Target, a DUF1508 domain-containing protein from Streptomycetaceae (possibly one domain of it): MTSKRKHWRDDLGSPATIALFRTPDRWRYALYFSEPRGAADGYLARPGAEGEPGEAQTAAHAKAEEIAGQSLTISWQASEEPGWWTGAITTGTSEPTPIPAAG
Starting binder, a nanobody: QVQLVESGGGLVQAGGSLRLSCAASGYILDYLSMGWFRQAPGKEREGVAAMIIRIGLTLYADSVKGRFTISRDKGKNTVYLQMDSLKPEDTATYYCAAMDLYREGGGYKHWGQGTQVTVSS

Here is the predicted structure of the unmutated complex.
Amino acid sequence: MTSKRKHWRDDLGSPATIALFRTPDRWRYALYFSEPRGAADGYLARPGAEGEPGEAQTAAHAKAEEIAGQSLTISWQASEEPGWWTGAITTGTSEPTPIPAAG
Amino acid sequence: QVQLVESGGGLVQAGGSLRLSCAASGYILDYLSMGWFRQAPGKEREGVAAMIIRIGLTLYADSVKGRFTISRDKGKNTVYLQMDSLKPEDTATYYCAAMDLYREGGGYKHWGQGTQVTVSS
């Protein structure tokens, strides 16, 4: 696998789901596209691991928009697993759809 | 070092079913996002399904929704892809891949060697 290039979003489809989770050091995200051809993941620069979930959600939202190159609507839902959130992503102007149960 | 071994591929008639398995070793599934990918000759590799193992979150390519199901057995450190209602277009080499969610980024870095699925019309 070669490193990804800045044109990868042209080949990936639409962003669909993002996971956000606390680790001992920092919050991490995993952004998935509508076709799971790829995912982008990494640590959020802020907040630190003890930051509030809402701050982490705001940071993850901004990161997802940066990666996808477009404005996104993200509907967050806490997972049953402590410290985990999932976000359903839409790229249109339609009303948000409720996030499906983690499954 | 995550090591992944796929199995369960084969020849099947259109409309049939297969279950692929991906046995992982060298890491606990709970720390991984597992993906199934496929590549037909002369085509680019494409994602099929993915699961964040710890929370059970799944994602499917539109072309397989309703026909394929990804699942996990943490006790066997194994992920499955149940493929129903197979079509000739599903013919490809299927790869299992893993992303370590608690390490440096970079997406799916660990790949199996693949298992062939051939669907005859």

Residues are numbered sequentially along each chain, not by an antibody scheme. The structures and the gains and losses below all come from a computer model that judges predicted interfaces; nothing was measured.

The site on the target was mostly a strand surface. Its greasy and aromatic part included Phe21, Ala30, Tyr32 and Trp84. Close by lay the charged residues Arg28, Asp41 and Glu81, the small Gly38, Ala39 and Gly42, and a loop carrying Glu35, Pro36 and Arg37.

The starting nanobody met this surface with three kinds of contact. From CDR1, Ser33 hydrogen-bonded to the target's Tyr32. From CDR2, Ala50, Ile52 and Leu59 packed against that same tyrosine, Ile52 also reached the target's Trp84, and Arg54 formed a salt bridge with the target's Glu81. From CDR3, Leu101 and Tyr102 packed on the target's Phe21, while the backbone of Leu101, Arg103, Gly106 and Gly107 hydrogen-bonded to the target's Arg28 or Asp41.

Each variant was compared with the baseline, meaning the best design so far. A variant became the new baseline only if it was predicted to be better.

### Ser33Leu

This replacement exchanged a small polar CDR1 side chain for a larger, greasy one. In the baseline, Ser33 hydrogen-bonded to the target's Tyr32. The result was a large predicted loss, and the baseline stayed. Leu33 still packed against Tyr32 but could not hydrogen-bond through its side chain, and the backbone hydrogen bonds from Gly106 and Gly107 to the target's Asp41 disappeared. The likely reason is the missing hydroxyl group, which greasy contact did not replace.

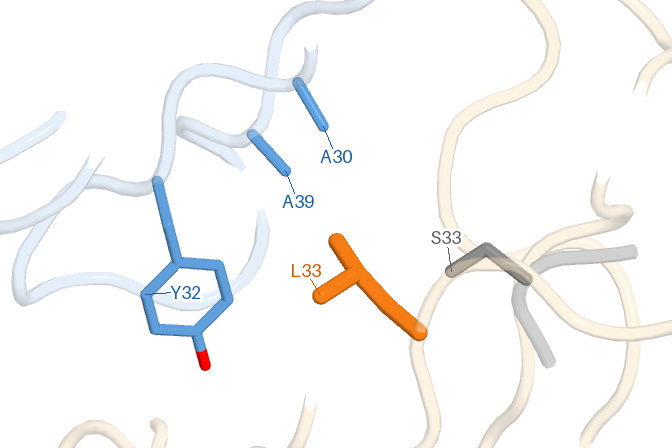
Close-up of Ser33Leu, with the old side chain in gray, the new one in orange and the target's Ala30, Tyr32 and Ala39 in blue. Dashes in these pictures mark polar contacts in a single prediction; some don't hold up in repeat predictions, and the text doesn't count them.

### Tyr102Asn

Tyr102, in CDR3, packed on the target's Phe21 and Thr23. The replacement put a shorter, polar amide in place of its aromatic ring. The model gave this variant a large predicted loss, so the baseline was kept. Asn102 made only slight contact with the target's Arg28 and Tyr43. Asparagine probably had too little greasy surface to stand in for tyrosine beside Phe21.

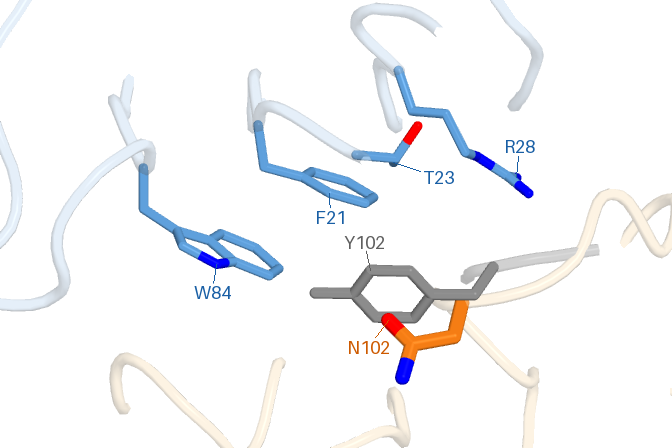
Close-up of Tyr102Asn, with the target's Phe21, Thr23, Arg28 and Trp84.

### Tyr102Leu + Glu104Ile + Gly105Ile + Tyr108Val

Four CDR3 residues changed together, all to greasy side chains. Tyr102 packed on the target's Phe21 and Thr23; Glu104 and Gly105 lay at the edge of contact with Arg28 and Asp41, and Tyr108 did the same near Tyr32 and Ala39. The combination brought a large predicted loss and was dropped. The whole binder shifted on the target. Leu102 still packed on Phe21, Ile104 met Pro36, and the backbone of Ile105 bonded to that of Arg37, but Val108 had no steady partner and Ser33 lost its hydrogen bond to Tyr32. Crowding from the added bulk may have forced the shift, though no single replacement can be blamed.

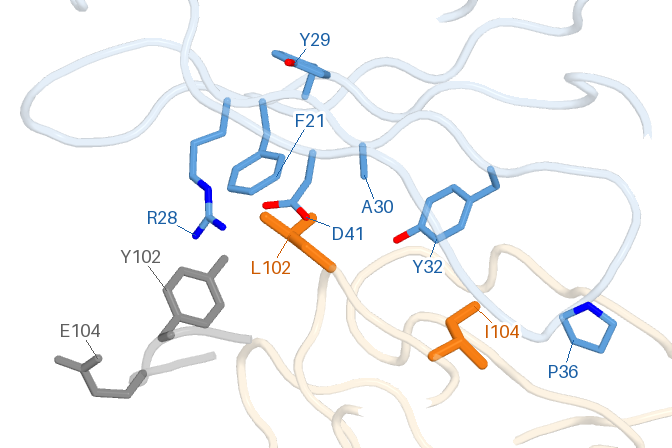
Close-up of Tyr102Leu and Glu104Ile, the old binder laid onto the new pose, with the target's Phe21, Arg28, Tyr29, Ala30, Tyr32, Pro36 and Asp41.

### Arg103Glu

Here a positive CDR3 side chain became a negative one. Arg103 touched the target through its backbone, which hydrogen-bonded to Arg28. The variant showed a plain predicted loss, leaving the baseline in place. Glu103 kept that backbone bond, but the one from Gly106 to the target's Asp41 was gone. The contacts explain this only in part; a new negative charge in the neighborhood of Asp41 is a plausible cause.

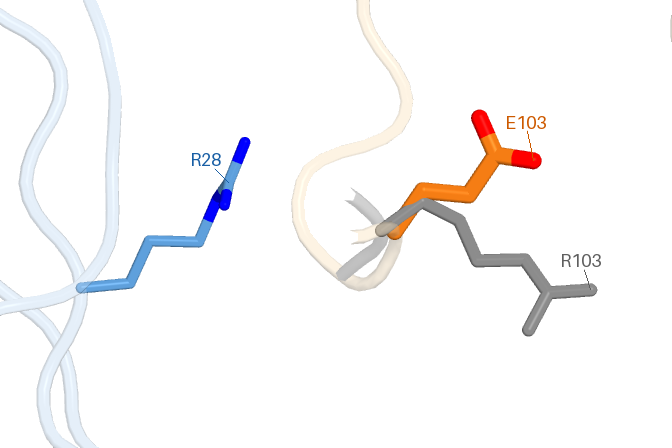
Close-up of Arg103Glu, with the target's Arg28.

### Leu59Ala

Leu59, at the end of CDR2, packed on the target's Tyr32. Alanine kept the greasy character but removed most of the side chain. A plain predicted loss followed, and leucine was retained. Ala59 no longer reached Tyr32 and only brushed the target's Pro36. The shorter side chain most likely left the tyrosine's ring poorly covered.

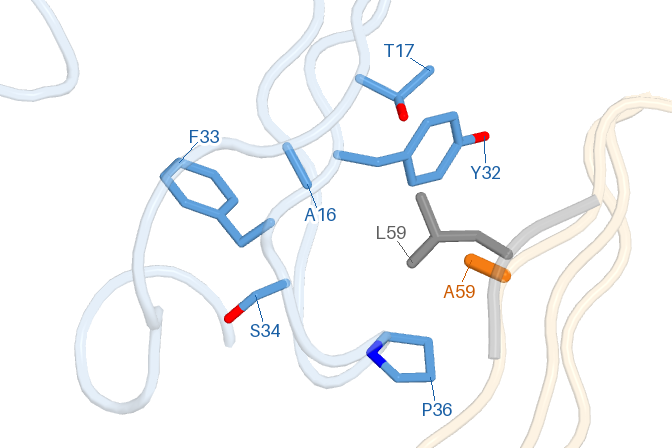
Close-up of Leu59Ala, with the target's Ala16, Thr17, Tyr32, Phe33, Ser34 and Pro36.

### Ser33Thr

This variant returned to Ser33 and its hydrogen bond to the target's Tyr32, this time adding a methyl group while keeping the hydroxyl. There was no clear predicted change, so the baseline stood. Thr33 held the hydrogen bond and also packed on Tyr32. Elsewhere, Phe37 moved its packing from the target's Arg37 to Pro36, and Leu101 gained contact with Trp84. Keeping the hydroxyl probably explains why threonine was tolerated where leucine was not.

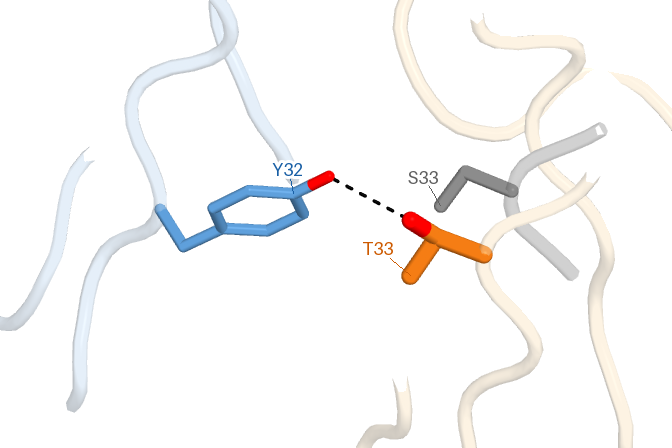
Close-up of Ser33Thr, with the target's Tyr32.

### Asp100Tyr

Asp100 sat in CDR3, only just in reach of the target's Arg28 and Asp41. The replacement removed its negative charge and added a large aromatic side chain. The model returned a predicted gain, and Tyr100 was carried forward in a new baseline. The backbone at position 100 now hydrogen-bonded to Arg28. Around it, Leu32 packed on the target's Phe21, Ser33 on Tyr32 and Leu101 on Trp84, although Tyr102 lost its contact with Phe21. Relief from a negative charge near Asp41 may have helped, but the ring itself made no contact that would explain the gain.

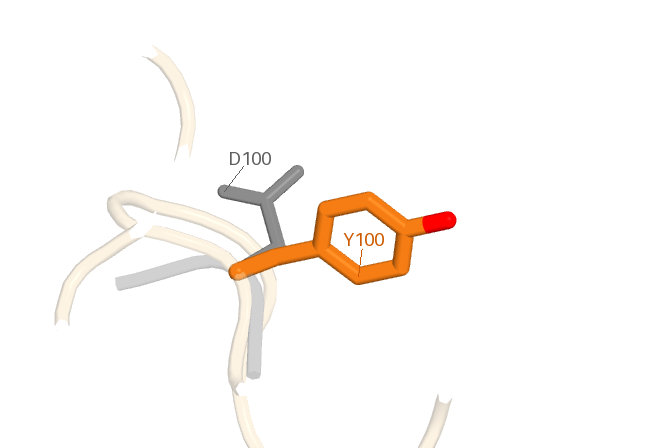
Close-up of Asp100Tyr, where no target residue is close enough to be drawn.

### Leu57Lys + Met99Ile + Tyr100Leu + Glu104Ala

One CDR2 and three CDR3 residues changed at once. Leu57 packed on the target's Thr86, Met99 on Asp41, and Glu104 on Gly42 and Tyr43, while Tyr100 hydrogen-bonded to Arg28 through its backbone. Together they produced another predicted gain, and all four replacements entered the baseline. Lys57 packed on both Thr17 and Thr86, Leu100 kept the backbone bond, and Ala104 still packed on Gly42 and Tyr43. Against that, Ile99 had only slight contact, and Gly106 lost its backbone bond to Asp41. Removing the negative charge of Glu104 near Asp41 may have contributed, but the gain cannot be assigned to any one replacement.

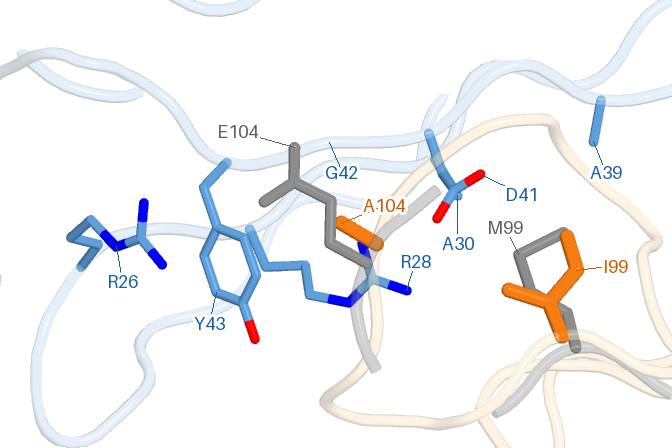
Close-up of Glu104Ala and Met99Ile, with the target's Arg26, Arg28, Ala30, Ala39, Asp41, Gly42 and Tyr43.

### Ser33Gly

In the new baseline, Ser33 both hydrogen-bonded to the target's Tyr32 and packed on it. Glycine removed the side chain altogether. This was a plain predicted loss, and serine stayed. Gly33 had little contact left with Tyr32. Nearby, Leu32 exchanged its packing on the target's Trp84 for Ala30, and Ile52 gained contact with Ala19. As with leucine, the loss of the hydroxyl is the simplest explanation.

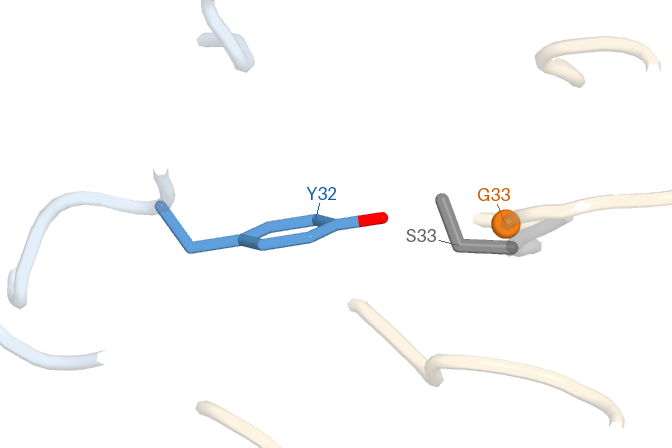
Close-up of Ser33Gly, with the target's Tyr32.

### Tyr108Thr

Tyr108, near the end of CDR3, packed on the target's Gly38. Threonine is much smaller and has no aromatic ring. The variant suffered a large predicted loss and was not adopted. The binder shifted, Thr108 had no lasting contact, and Ala104 came away from the target's Gly42 and Tyr43. Tyr102 also lost its backbone bond to Tyr43, while Arg103 gained one. The broad ring of Tyr108 probably helped hold this end of CDR3 in place.

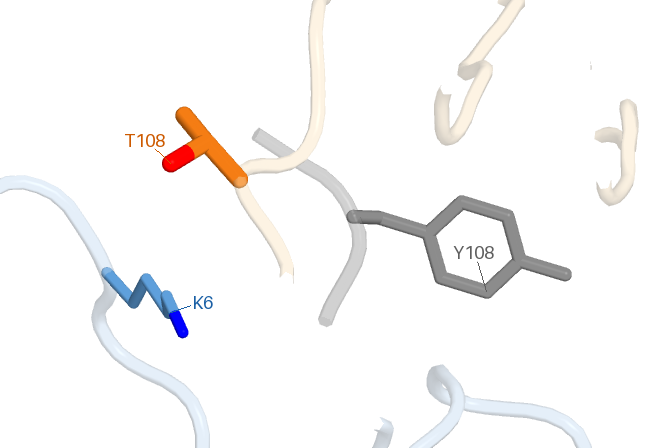
Close-up of Tyr108Thr, the old binder laid onto the new pose, with the target's Lys6.

### Leu32Phe + Leu59Tyr + Tyr102Ser + Gly105Asn

This variant enlarged two greasy positions and altered two in CDR3. Leu32 packed on the target's Phe21 and Trp84, and Leu59 on Tyr32. Tyr102 packed on Thr23 and made a backbone bond to Tyr43, and Gly105 made one to Asp41. The outcome was a large predicted loss, with the baseline unchanged. Phe32 spread over more of the target, including Ala19, Arg28 and Ala30, and Tyr59 still packed on Tyr32. However, Ser102 barely met Tyr43, and Asn105 lost its backbone bond. The loss of the ring at position 102 is a likely contributor, in line with the asparagine variant, but it was not tested alone here.

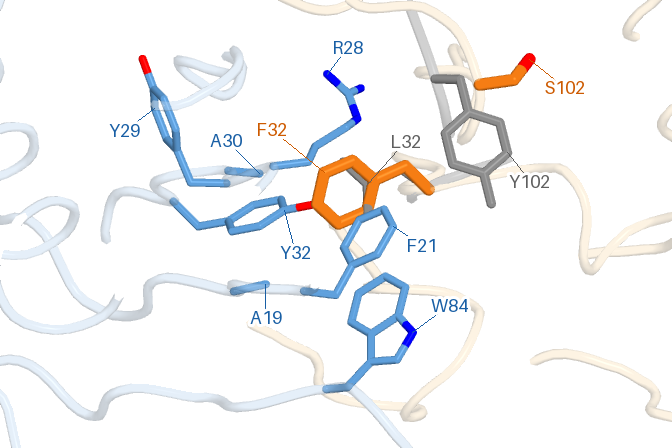
Close-up of Leu32Phe and Tyr102Ser, with the target's Ala19, Phe21, Arg28, Tyr29, Ala30, Tyr32 and Trp84.

### Leu59Asn + Leu101Thr + Arg103Leu + Gly107Arg

Leu59 packed on the target's Tyr32, and Leu101 on Phe21 and Trp84. The backbones of Leu101 and Arg103 bonded to Arg28, and that of Gly107 to Asp41. Changing all four gave a large predicted loss, and none was kept. The side chain of Asn59 hydrogen-bonded to the backbone of the target's Phe33, and Arg107 packed on Trp8, yet contact with Tyr32 was lost at position 59 and contact with Trp84 at both Thr101 and Ile52. New polar contacts apparently did not repay the lost greasy ones, though the separate contributions remain unknown.

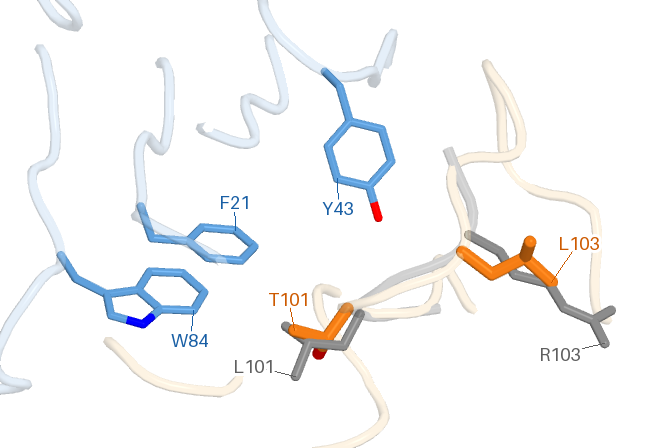
Close-up of Leu101Thr and Arg103Leu, with the target's Phe21, Tyr43 and Trp84.

### Leu32Tyr + Lys57Leu + Ala104Leu + Tyr108Trp

These replacements altered four contacts: Leu32 with the target's Phe21 and Trp84, Lys57 with Thr17 and Thr86, Ala104 with Gly42 and Tyr43, and Tyr108 with Gly38. The variant took a large predicted loss and was set aside. The model could not place it reliably on the target, so there are no new contacts to interpret. Added bulk at positions 104 and 108 may have crowded the surface, but the combination hides which change mattered.

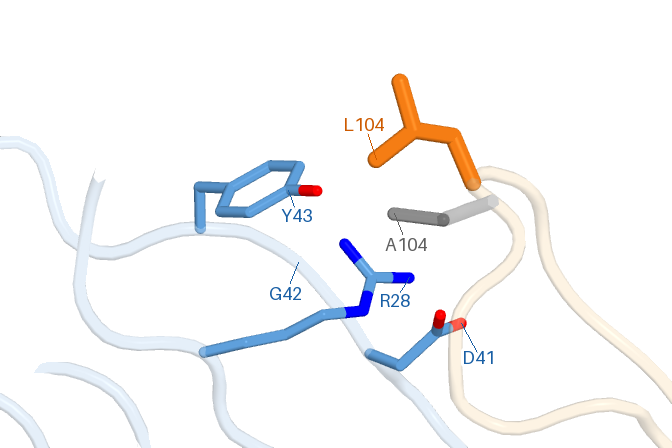
Close-up of Ala104Leu, with the target's Arg28, Asp41, Gly42 and Tyr43.

### Arg54Ile + Arg103Gln + Gly106Ala + Tyr108Gly

Arg54 formed a salt bridge with the target's Glu81 and packed on Trp84. Arg103 made its backbone bond to Arg28, Gly106 lay just within reach of Asp41, and Tyr108 packed on Gly38. Replacing all four caused a large predicted loss, and the baseline remained. Once more, no trustworthy placement emerged. Isoleucine cannot form a salt bridge and glycine has no ring, so two anchors went at once; their shares cannot be separated.

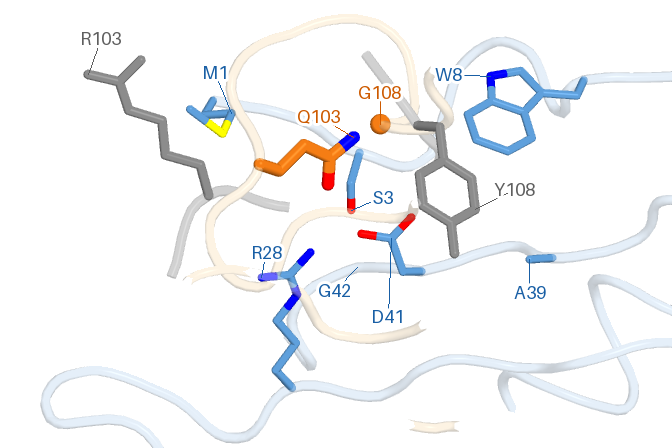
Close-up of Arg103Gln and Tyr108Gly, with the target's Met1, Ser3, Trp8, Arg28, Ala39, Asp41 and Gly42.

### Leu100Lys

Leu100 met the target through a backbone hydrogen bond to Arg28. Lysine brought a long, positively charged side chain to the same spot. No clear predicted change resulted, and leucine was retained. Lys100 made the same backbone bond, and Arg54 gained packing on the target's Glu81. Since the recorded contact came from the backbone, the nature of this side chain probably mattered little.

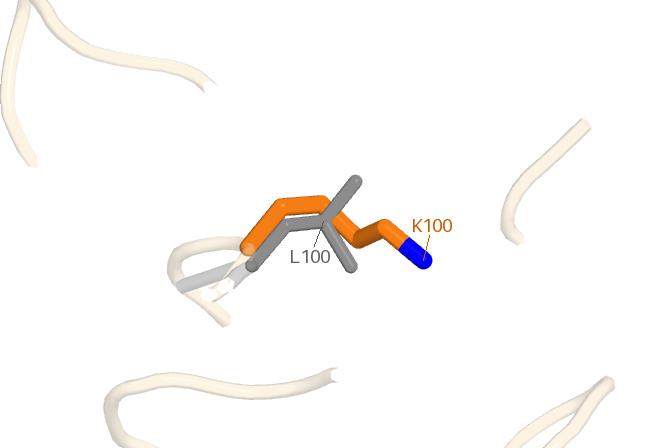
Close-up of Leu100Lys, where no target residue is close enough to be drawn.

### Ser33Arg + Ala50Lys + Ile52Tyr + Ala104Glu

Ser33 hydrogen-bonded to and packed on the target's Tyr32, Ile52 packed on Tyr32 and Trp84, and Ala104 on Gly42 and Tyr43. Ala50 had no steady contact in this baseline. The four larger side chains, three of them charged, led to a large predicted loss, and the baseline held. The model found no dependable placement. Charge and bulk pushed into a largely greasy, closely packed area offer a reasonable explanation, without singling out a position.

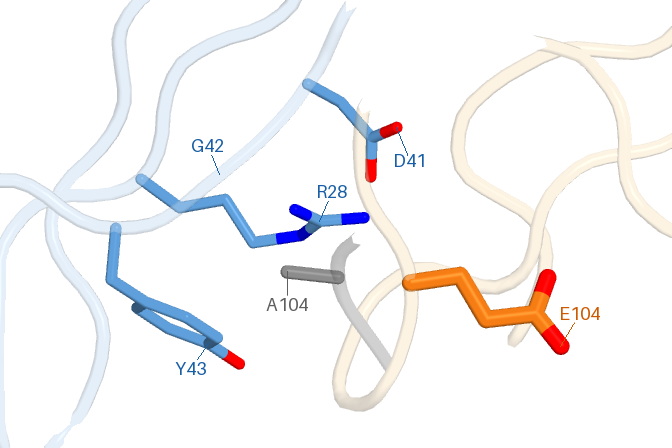
Close-up of Ala104Glu, the variant laid onto the earlier design's pose, with the target's Arg28, Asp41, Gly42 and Tyr43.

### Arg103Phe

Arg103 was tested again, this time with an uncharged aromatic side chain in place of the one whose backbone bonded to the target's Arg28. The model saw no clear predicted change, and arginine stayed. Phe103 lost the backbone bond and only skimmed Arg28, Asp41 and Tyr43. Arg54 gained packing on Glu81, while Glu46 came close to the like-charged Glu35. That a neutral residue was tolerated and glutamate was not suggests that negative charge was the problem here.

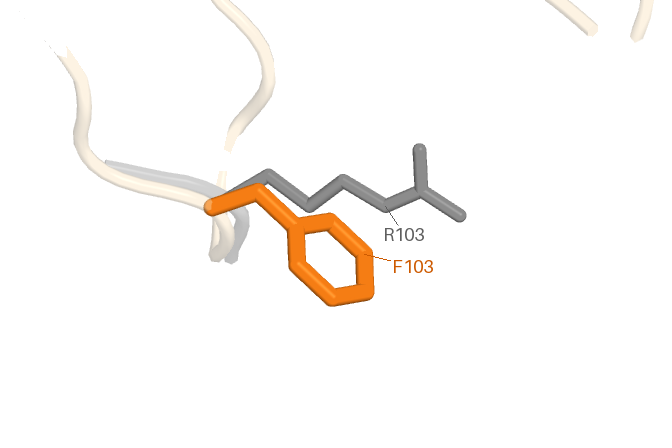
Close-up of Arg103Phe, where no target residue is close enough to be drawn.

### Tyr108Ser

The last variant replaced Tyr108, which packed on the target's Gly38, with a small hydroxyl-bearing side chain. It incurred a large predicted loss, and the baseline was left as it was. Ser108 did hydrogen-bond to the target's Asp41, but Ala104 lost its packing on Gly42 and Tyr43, and Tyr102 its backbone bond to Tyr43. As with threonine, a small polar side chain probably could not replace the broad aromatic one.

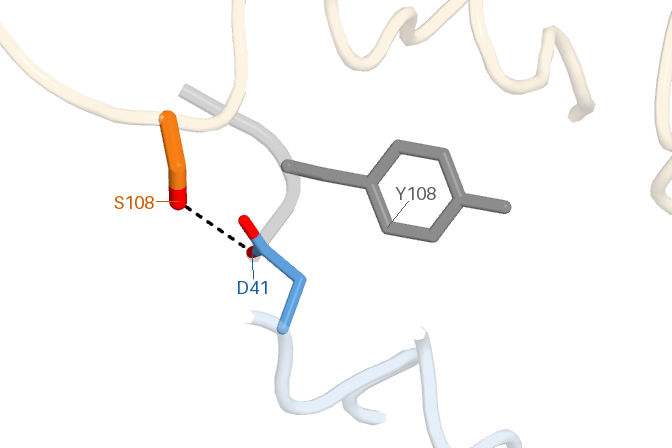
Close-up of Tyr108Ser, the old binder laid onto the new pose, with the target's Asp41.

### The final design

The best design overall was the baseline set by the four-part variant with Lys57, Ile99, Leu100 and Ala104. Against the starting nanobody it showed a large predicted gain, with a confidently modelled interface.

Final binder: QVQLVESGGGLVQAGGSLRLSCAASGYILDYLSMGWFRQAPGKEREGVAAMIIRIGKTLYADSVKGRFTISRDKGKNTVYLQMDSLKPEDTATYYCAAILLYRAGGGYKHWGQGTQVTVSS

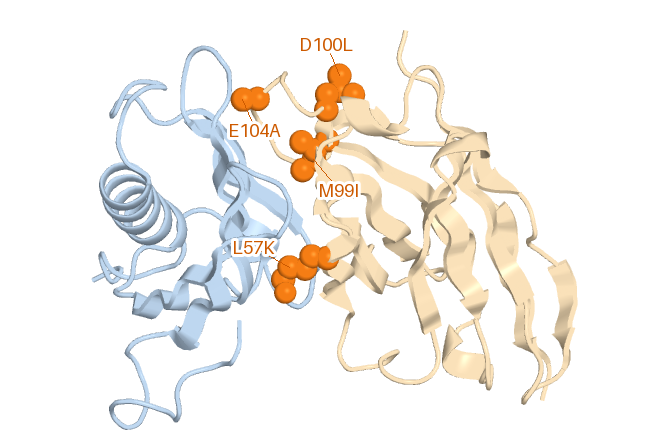
The whole final complex, target in pale blue and binder in pale orange, with the side chains that differ from the start as orange spheres.

### What this target wants from a binder

The predictions favor a small hydroxyl-bearing residue at position 33, facing the target's Tyr32. Serine and threonine scored alike, whereas leucine and glycine each lost ground alone.

Position 59 calls for greasy bulk against the same tyrosine: alanine was too small, and the asparagine and tyrosine variants were tested only in combinations. Leu32, Ile52 and Leu101 extend the greasy contact to the target's Trp84, and Arg54 pairs its positive charge with Glu81. Those four roles rest on modelled contacts and mixed variants, so they are less certain.

In CDR3, tyrosine is favored at 102 and 108. Asparagine at 102, and threonine or serine at 108, each caused a large predicted loss alone. At 108, even a new hydrogen bond to Asp41 did not compensate.

Near Asp41, negative charge is best avoided. Glutamate at 103 was harmful while phenylalanine was neutral, and replacing Asp100 brought a gain. Position 100 otherwise seems permissive, since leucine and lysine performed alike. Small Ala104 fits beside Gly42 and Tyr43, but its benefit, like that of Lys57 and Ile99, was never separated from its companions. The glycines at 105 and 107 offer backbone bonds to Asp41 and seem worth keeping, though they too were changed only in groups.